Student: The target is a DUF5071 domain-containing protein from Betaproteobacteria: MTSIVPSDKFDVAAAQRAAVADWDHLRPVATPLLAWVQDANWPVAAVLAPALASVGAPLAPFIDRILVGNDETWKYHLLEAVVARSPALIHLLRPVLERIAFDPTPSESAEEVDQVARSLLAQ

The starting antibody Fv, with heavy (HC) and light (LC) chains each numbered sequentially, is: VH: EVQLVQSGAEVKKPGASVKVSCKASGYTFTHRGIHWVRQAPGQGLEWIGGIFPEDGETYYRRKFQGRVTMTADTSTSTVYMELSSLRSEDTAVYYCARGFRIYYRGDVPLAYWGQGTLVTVSS VL: DVQVTQSPSSLSASVGDRVTITCRSSQSIKNSFGNDVLSWYLHKPGKAPQLLIYDASRRLSGVPDRFSGSGSGTDFTLTISSLQPEDFATYYCLQGLLNVATFGQGTKVEIK

Predicted complex (target, then binder):
């Protein structure tokens, strides 16, 4: 069985397999796939971000866990690349988006994650 | 608050070089690119190029290749643009502006701008 | 080489008018996030340009809601729903895909 989780940032073939997989195949590996959206410059991110956005609502609990964590660059890219493209995710993640937008940590402010969250809430 | 403060106006003769500085504050300097845009009298805005301070990578508009050099000094959070072999048509207001997204090299929405530096090239 | 054509080059309008400005790119300008990397700027003499709209349709925080952007792919529009006195300026679109950028030629919005 060929993996749908990229082995490195250049493994676009695995990313392409994930992009066409159904939720039953994506769910067990949702967190590793979301981790490949930590840097927009990675070739795998260009394939995975729009695919994960099209999954939408089922990703909300996985994304919520990342948004309550401490990796502000990861938060930034997920909000911009995945959540922004899914009205369902914006709706389901509203409580954590409101926290980031109006009560950001110092590091969230320094990376401007709060500005992205406010932009999403204004939609 | 994000601020970009540029060096003062310059008067130069044809054939000389000019070096304009742009000091950044209010964000993590290495996390966004700095771009340069100019406007000659009676003309529109013209993008010159950009630099990514994290690794010093630069991208220049083709017409400026060979005449423009951009550098970044992370210890002072300052970007420099040097334009050589000046001509009278290089007379313009030069702006530095910060890219909007973290680490994304192809993303040129320019939300924060310096005050502009007038460069006058006359014999 | 992405070419960007902005129109009209100028227009005359009155306070309260609805104004539309168009920008066309020679090819798709979607980034790796799937966003159309087109932004709109307002520029007045003696001042730095001001970002209004990014990613084709997203209004920057603090920009009045009379400004809206639309379009996708290659055709983009800035709309000012009810022109105010402070809106008389020159407007530029900017495509910014893949490490390089190109401004449109500009649209001067003048008092009729």
């Amino acid at each position: 069985m060929t993996s749908i989780v990229p082995s490195d940032k250049f493994d676009v073939a695995a990313a392409q397999r994930a992009a066409v997989a159904d939720w039953d195949h994506l769910r067990p590996v949702a967190t590793p796939l979301l981790a490949w959206v930590q840097d927009a410059n990675w070739p795998v991110a260009a394939v995975l971000a729009p695919a994960l956005a099209s999954v939408g609502a089922p990703l909300a609990p996985f994304i919520d866990r990342i948004l309550v964590g401490n990796d502000e660059t990861w938060k930034y890219h997920l909000l911009e690349a995945v959540v922004a493209r899914s009205p369902a995710l914006i709706h389901l993640l509203r409580p954590v988006l409101e926290r980031i937008a109006f009560d950001p940590t110092p590091s969230e402010s320094a990376e401007e994650v709060d500005q992205v969250a406010r932009s999403l809430l204004a939609q | 608050e994000v601020q970009l403060v540029q060096s003062g106006a310059e008067v130069k003769k044809p054939g000389a070089s000019v070096k304009v500085s742009c000091k950044a504050s209010g964000y993590t300097f290495t996390h966004r690119g700095i771009h340069w845009v100019r406007q000659a009298p009676g003309q529109g805005l013209e993008w010159i190029g950009g630099i990514f301070p994290e690794d010093g990578e630069t991208y220049y508009r083709r017409k400026f290749q060979g005449r423009v050099t951009m550098t970044a000094d992370t210890s002072t959070s300052t970007v420099y643009m040097e334009l050589s072999s000046l001509r009278s048509e290089d007379t313009a207001v030069y702006y530095c502006a910060r890219g909007f997204r973290i680490y994304y090299r192809g993303d040129v929405p320019l939300a924060y701008w310096g005050q502009g530096t007038l460069v006058t090239v006359s014999s | 080489d992405v070419q960007v054509t902005q129109s009209p080059s100028s227009l005359s309008a009155s306070v309260g008018d609805r104004v539309t400005i168009t920008c066309r790119s020679s090819q798709s300008i979607k980034n790796s996030f799937g966003n159309d990397v087109l932004s709109w700027y307002l520029h007045k003499p003696g001042k730095a340009p001001q970002l209004l709209i990014y990613d084709a349709s997203r209004r920057l925080s603090g920009v009045p809601d009379r400004f809206s952007g639309s379009g996708s792919g290659t055709d983009f529009t800035l709309t000012i729903s009810s022109l105010q006195p402070e809106d008389f300026a020159t407007y530029y679109c900017l495509q910014g895909l893949l490490n390089v950028a190109t401004f449109g030629q500009g649209t001067k919005v003048e008092i009729k």

All the structures and outcomes we discuss are computed, not measured.

The first round makes HC H31R, HC Y104L and LC S32R. What do the original residues touch, and what happens?

Tutor: HC H31 hydrogen-bonds to target E111, HC Y104 rests against target A40, and LC S32 grazes target A46 and P50. Predicted binding is reduced. The variant has no reliable placement on the target, so its contacts are unknown, but leucine may cover A40 less well than a ring.

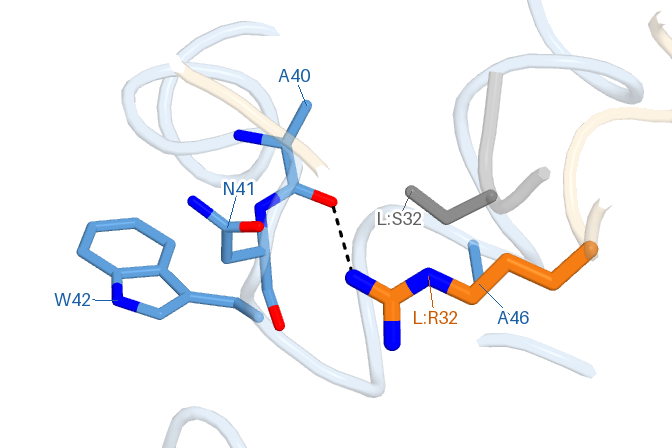
LC S32R is shown with the old side chain gray, the new one orange, and target A40, N41, W42 and A46 blue. These views use one predicted model apiece and draw its polar contacts as dashes; only those that persist from model to model count as bonds in the text.

Student: What about HC R98Y, I102F and R105N?

Tutor: HC R98 forms a salt bridge with target E112. HC I102 lies against target Y76, H77 and E111, and HC R105 against target N41; their backbones hydrogen-bond to H77 and N41, respectively. This round greatly reduces predicted binding. No clear pose emerges, though losing a charge pair while crowding HC position 102 could explain it.

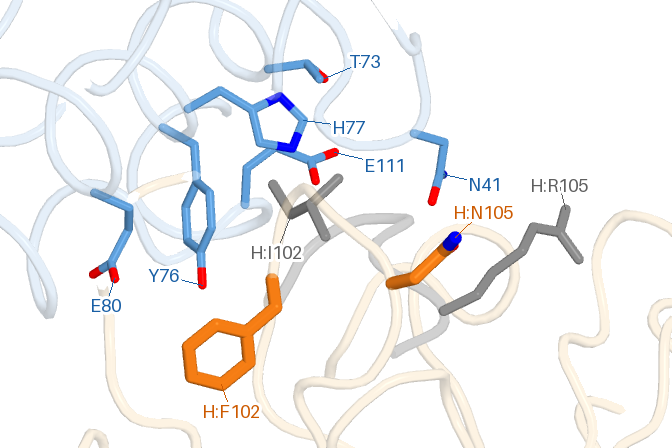
HC I102F and R105N are overlaid on the incumbent's pose, with target N41, Y76, H77 and E111.

Student: And HC I102L and Y103A with LC L97N?

Tutor: Next to HC I102, HC Y103 touches target T73 and bonds through its backbone to target N41. LC L97 has no lasting contact. Predicted binding is reduced, and the arrangement is uncertain. Reshaping two adjacent CDR-H3 side chains may loosen that loop's fit.

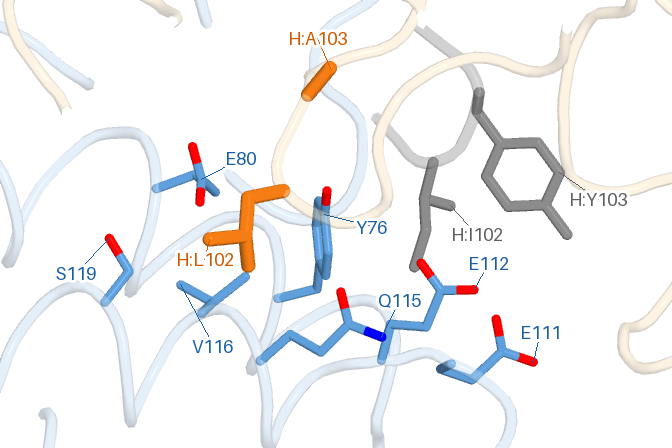
HC I102L and Y103A are superimposed on the incumbent's pose, with target Y76, E80 and E111.

Student: How do HC F100H and Y112H fare?

Tutor: The HC F100 backbone hydrogen-bonds to target Y76, and HC Y112 bonds to target Q115. The pair reduces predicted binding. New contacts cannot be assigned, but the smaller, polar histidines might support the loop less well.

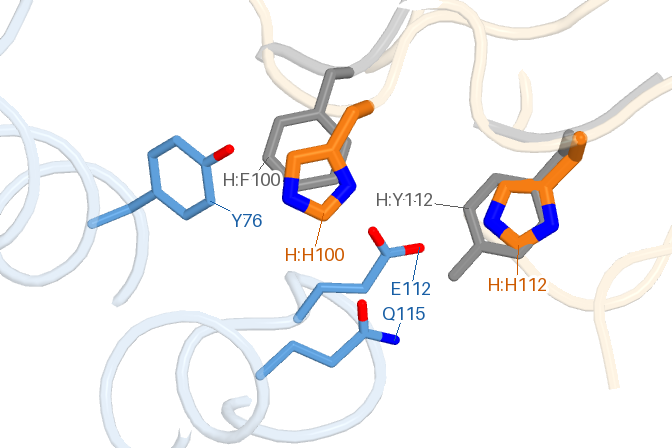
HC F100H and Y112H are laid over the incumbent's pose, with target Y76, E112 and Q115.

Student: What comes of HC T28L, HC R98H and LC D55R?

Tutor: HC T28 hydrogen-bonds to target E111, HC R98 pairs with target E112, and LC D55 sits near the similarly negative target E80. Predicted binding is sharply reduced, with no dependable pose. Any gain from reversing that charge is perhaps outweighed by taking partners away from E111 and E112.

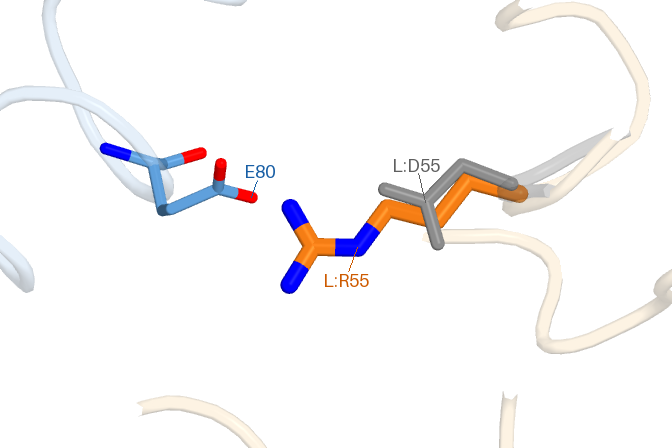
LC D55R is overlaid on the incumbent's pose, with target E80.

Student: And HC F100V with LC R58Y?

Tutor: HC F100 has its backbone bond to target Y76, while LC R58 makes a salt bridge to target E80. Here predicted binding is reduced. The geometry is unresolved, but the missing positive charge or valine's branching near the backbone could be responsible.

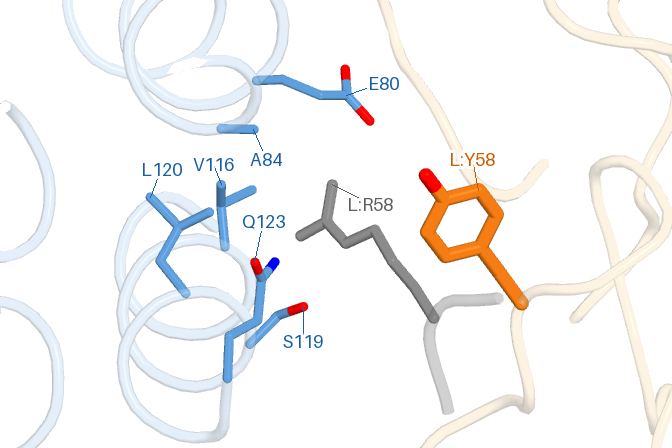
LC R58Y appears with target E80, S119 and Q123.

Student: What happens with HC Y103G, HC Y104S and LC S32I?

Tutor: The two HC tyrosines contact target T73, N41 and A40, and LC S32 skims target A46 and P50. Predicted binding is reduced. No placement is convincing; trading both rings for tiny residues probably removes packing and makes the loop floppier.

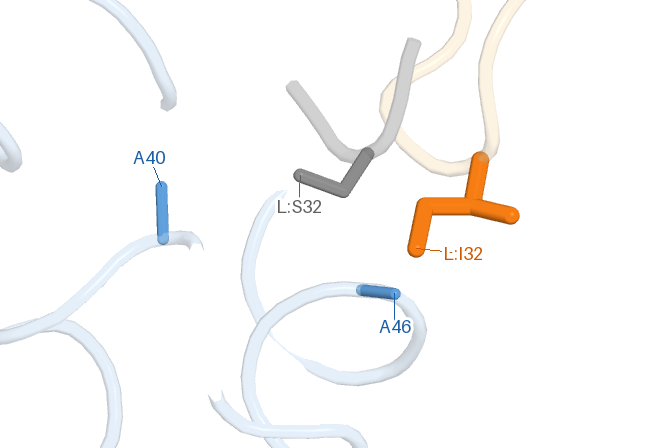
LC S32I is superimposed on the incumbent's pose, with target A40 and A46.

Student: How about HC R101N, R105S and Y112S?

Tutor: HC R101 forms a salt bridge with target E80, while HC R105 and Y112 hydrogen-bond to target N41 and Q115. Predicted binding is greatly reduced, so the starting design remains the incumbent. Without a trustworthy pose, I can only infer that these short, neutral side chains lack the necessary reach and charge.

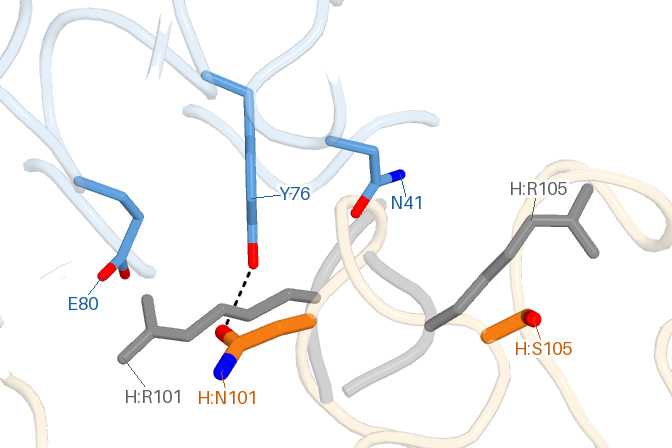
HC R101N and R105S appear with target N41, Y76 and E80.

Student: What do HC Y27F and I102M do?

Tutor: HC Y27 brushes target A110 and E112, and HC I102 sits against target Y76, H77 and E111. Predicted binding is improved, and both substitutions carry forward.

HC F27 keeps the same light touch. HC M102 retains isoleucine's packing, adds target T73, and shifts its backbone bond from target H77 to Y76. Elsewhere, LC D55 is no longer close to target E80, though HC R32 loses a salt bridge to target E111 and HC F100 loses its backbone bond. Flexible, unbranched methionine plausibly follows this surface better, but neither substitution is tested alone.

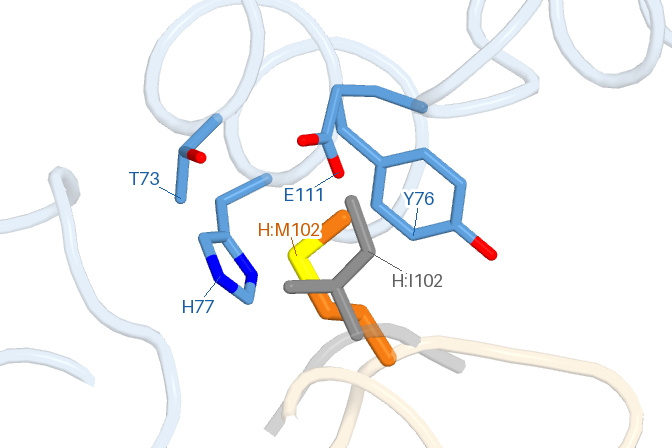
HC I102M appears with target T73, Y76, H77 and E111.

Student: And HC R32H with M102H?

Tutor: HC R32 pairs with target E112 and bonds to the target E111 backbone, while HC M102 covers the patch just described. These substitutions strongly reduce predicted binding and leave no reliable pose. Histidine, shorter than arginine and mostly neutral, probably replaces neither that charge nor methionine's pliable packing.

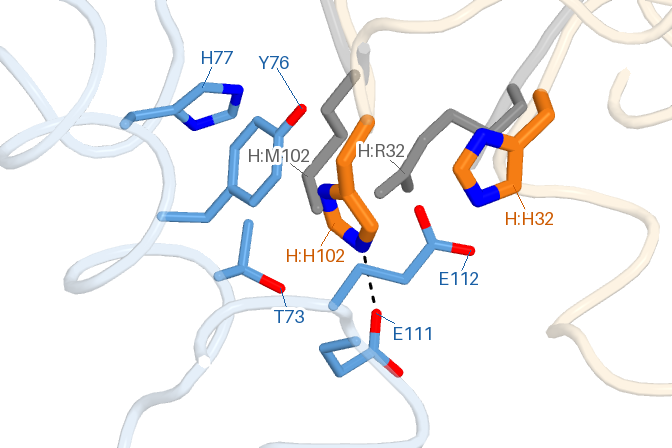
HC M102H and R32H appear with target Y76, H77, E111 and E112.

Student: What about LC F33H and R58L?

Tutor: LC F33 now lies across target A40, A45, A46, A49 and A81, with a backbone bond to target R85. LC R58 now hydrogen-bonds to target S119. Predicted binding is greatly reduced. The new contacts are uncertain, but histidine may suit the nonpolar alanine patch poorly, and leucine's side chain cannot hydrogen-bond.

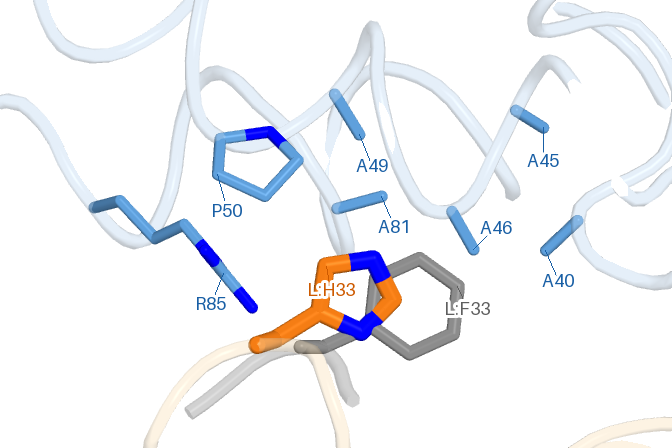
LC F33H is laid over the incumbent's pose, with target A40, A45, A46, A49, A81 and R85.

Student: How do HC Y103N and LC F33Y fare?

Tutor: In the incumbent, HC Y103 leans on target A40, H77 and E80, and LC F33 covers the alanine patch. This round improves predicted binding, giving a new incumbent.

HC N103 only grazes target N41. LC Y33 hydrogen-bonds to the target A40 backbone, packs against target A46 and R85, and keeps the backbone bond to R85. LC Y54 loses a bond to target S119. Tyrosine may help by preserving a large ring while adding a hydroxyl, although the asparagine's contribution cannot be separated.

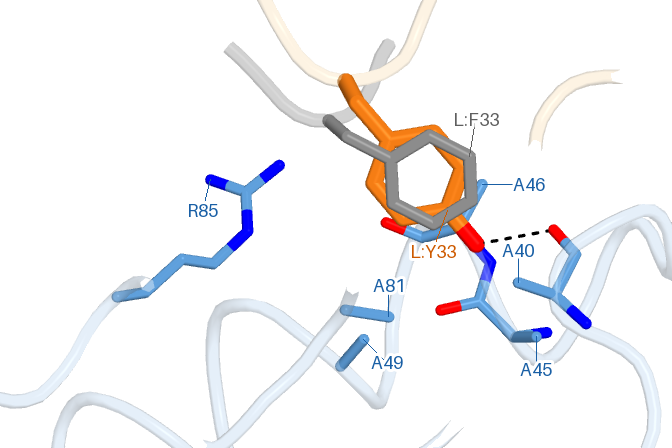
LC F33Y appears with target A40, A46 and R85.

Student: What follows from HC F27Y with LC L97Y and L98K?

Tutor: HC F27, reverting here to tyrosine, lightly touches target A110 and E112. Neither LC leucine has a steady contact. Predicted binding is improved, and all three substitutions are kept.

HC Y27 touches just as lightly, and the new LC residues still make no stable contact. Elsewhere, HC Y104 gains packing with target N41, and LC Y33 with target A45. The loops may be settling differently, but direct contacts do not explain the gain.

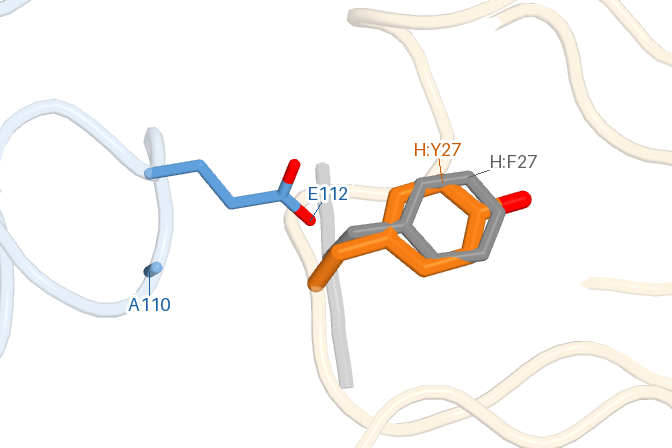
HC F27Y appears with target A110 and E112.

Student: And HC G33W, F100H and P109H?

Tutor: HC G33 and P109 have no persistent contact, and HC F100 just brushes target Y76 and E80. Predicted binding is sharply reduced.

HC H100 grazes target E112, and the other two still hold no contact. HC T28 gains contacts with target A110 and E111, but HC M102 loses target E111, HC N103 loses a backbone bond it has by now to target N41, and LC Y33 loses target A45. Replacing glycine and proline may distort the loops that position these residues.

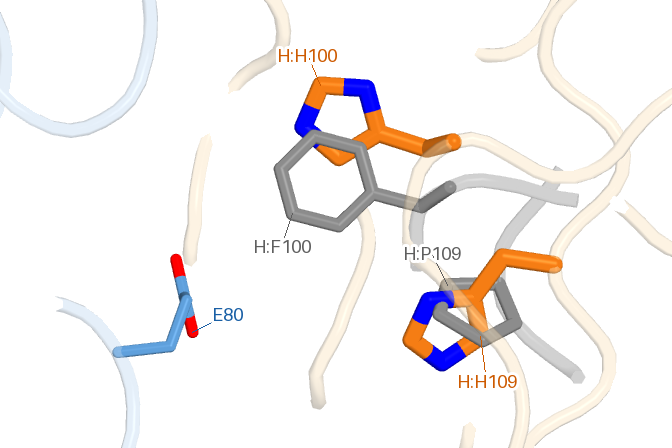
HC F100H and P109H appear with target E80.

Student: What about HC E57D, M102P and G106W?

Tutor: HC M102 packs against target T73, Y76, H77 and E111, whereas HC E57 and G106 lack steady contacts. Predicted binding is greatly reduced, with no credible pose. Proline and a bulky replacement for glycine could both force CDR-H3 out of shape.

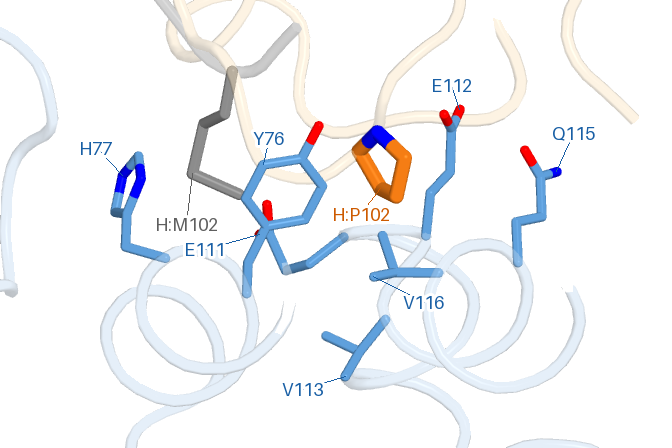
HC M102P is overlaid on the incumbent's pose, with target Y76, H77 and E111.

Student: How do HC Y27R, HC R101W and LC R58F fare?

Tutor: HC Y27 skims target A110 and E112, HC R101 pairs with target E80, and LC R58 now only grazes target Q123. Together, the substitutions strongly reduce predicted binding. The placement is unresolved, but losing the E80 salt bridge is a plausible cause.

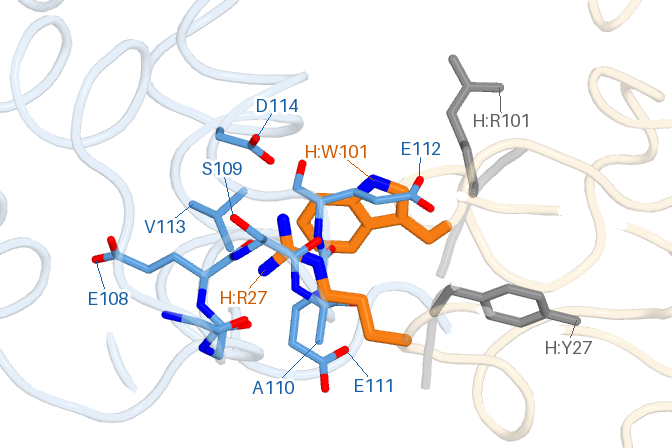
HC R101W and Y27R are superimposed on the incumbent's pose, with target A110, E111 and E112.

Student: Which design is best overall?

Tutor: It is the incumbent carrying HC I102M and Y103N with LC F33Y, L97Y and L98K. Predicted binding is greatly improved over the start, with moderate confidence in the modelled interface. Its sequence is: VH: EVQLVQSGAEVKKPGASVKVSCKASGYTFTHRGIHWVRQAPGQGLEWIGGIFPEDGETYYRRKFQGRVTMTADTSTSTVYMELSSLRSEDTAVYYCARGFRMNYRGDVPLAYWGQGTLVTVSS VL: DVQVTQSPSSLSASVGDRVTITCRSSQSIKNSYGNDVLSWYLHKPGKAPQLLIYDASRRLSGVPDRFSGSGSGTDFTLTISSLQPEDFATYYCLQGYKNVATFGQGTKVEIK

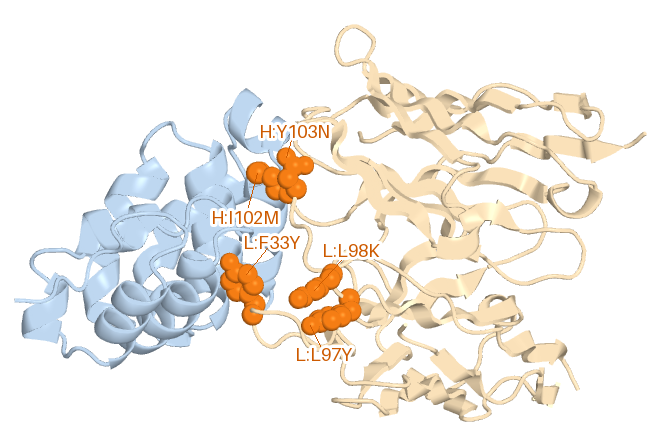
The whole final complex shows the target pale blue, the binder pale orange, and side chains that differ from the start as orange spheres.

Student: So what does this target want from a binder?

Tutor: The predictions favor partners for its glutamates: arginines at HC 32 and 98 for target E112, arginine at HC 101 for target E80, and the hydrogen-bonding HC T28 and H31 for target E111.

They also favor flexible, nonpolar methionine at HC 102 against target T73, Y76, H77 and E111, and tyrosine at LC 33 on the alanine patch. HC Y104 supplies a ring over target A40 and N41, while the flanking HC 103 and 105 backbones bond to N41; position 103 needs no ring.

Because substitutions always come in groups, individual blame is uncertain. Still, the predictions argue against removing those arginines, putting leucine, proline or a ring at HC 102, shrinking HC Y104, placing histidine at LC 33, or swapping loop glycines for tryptophan.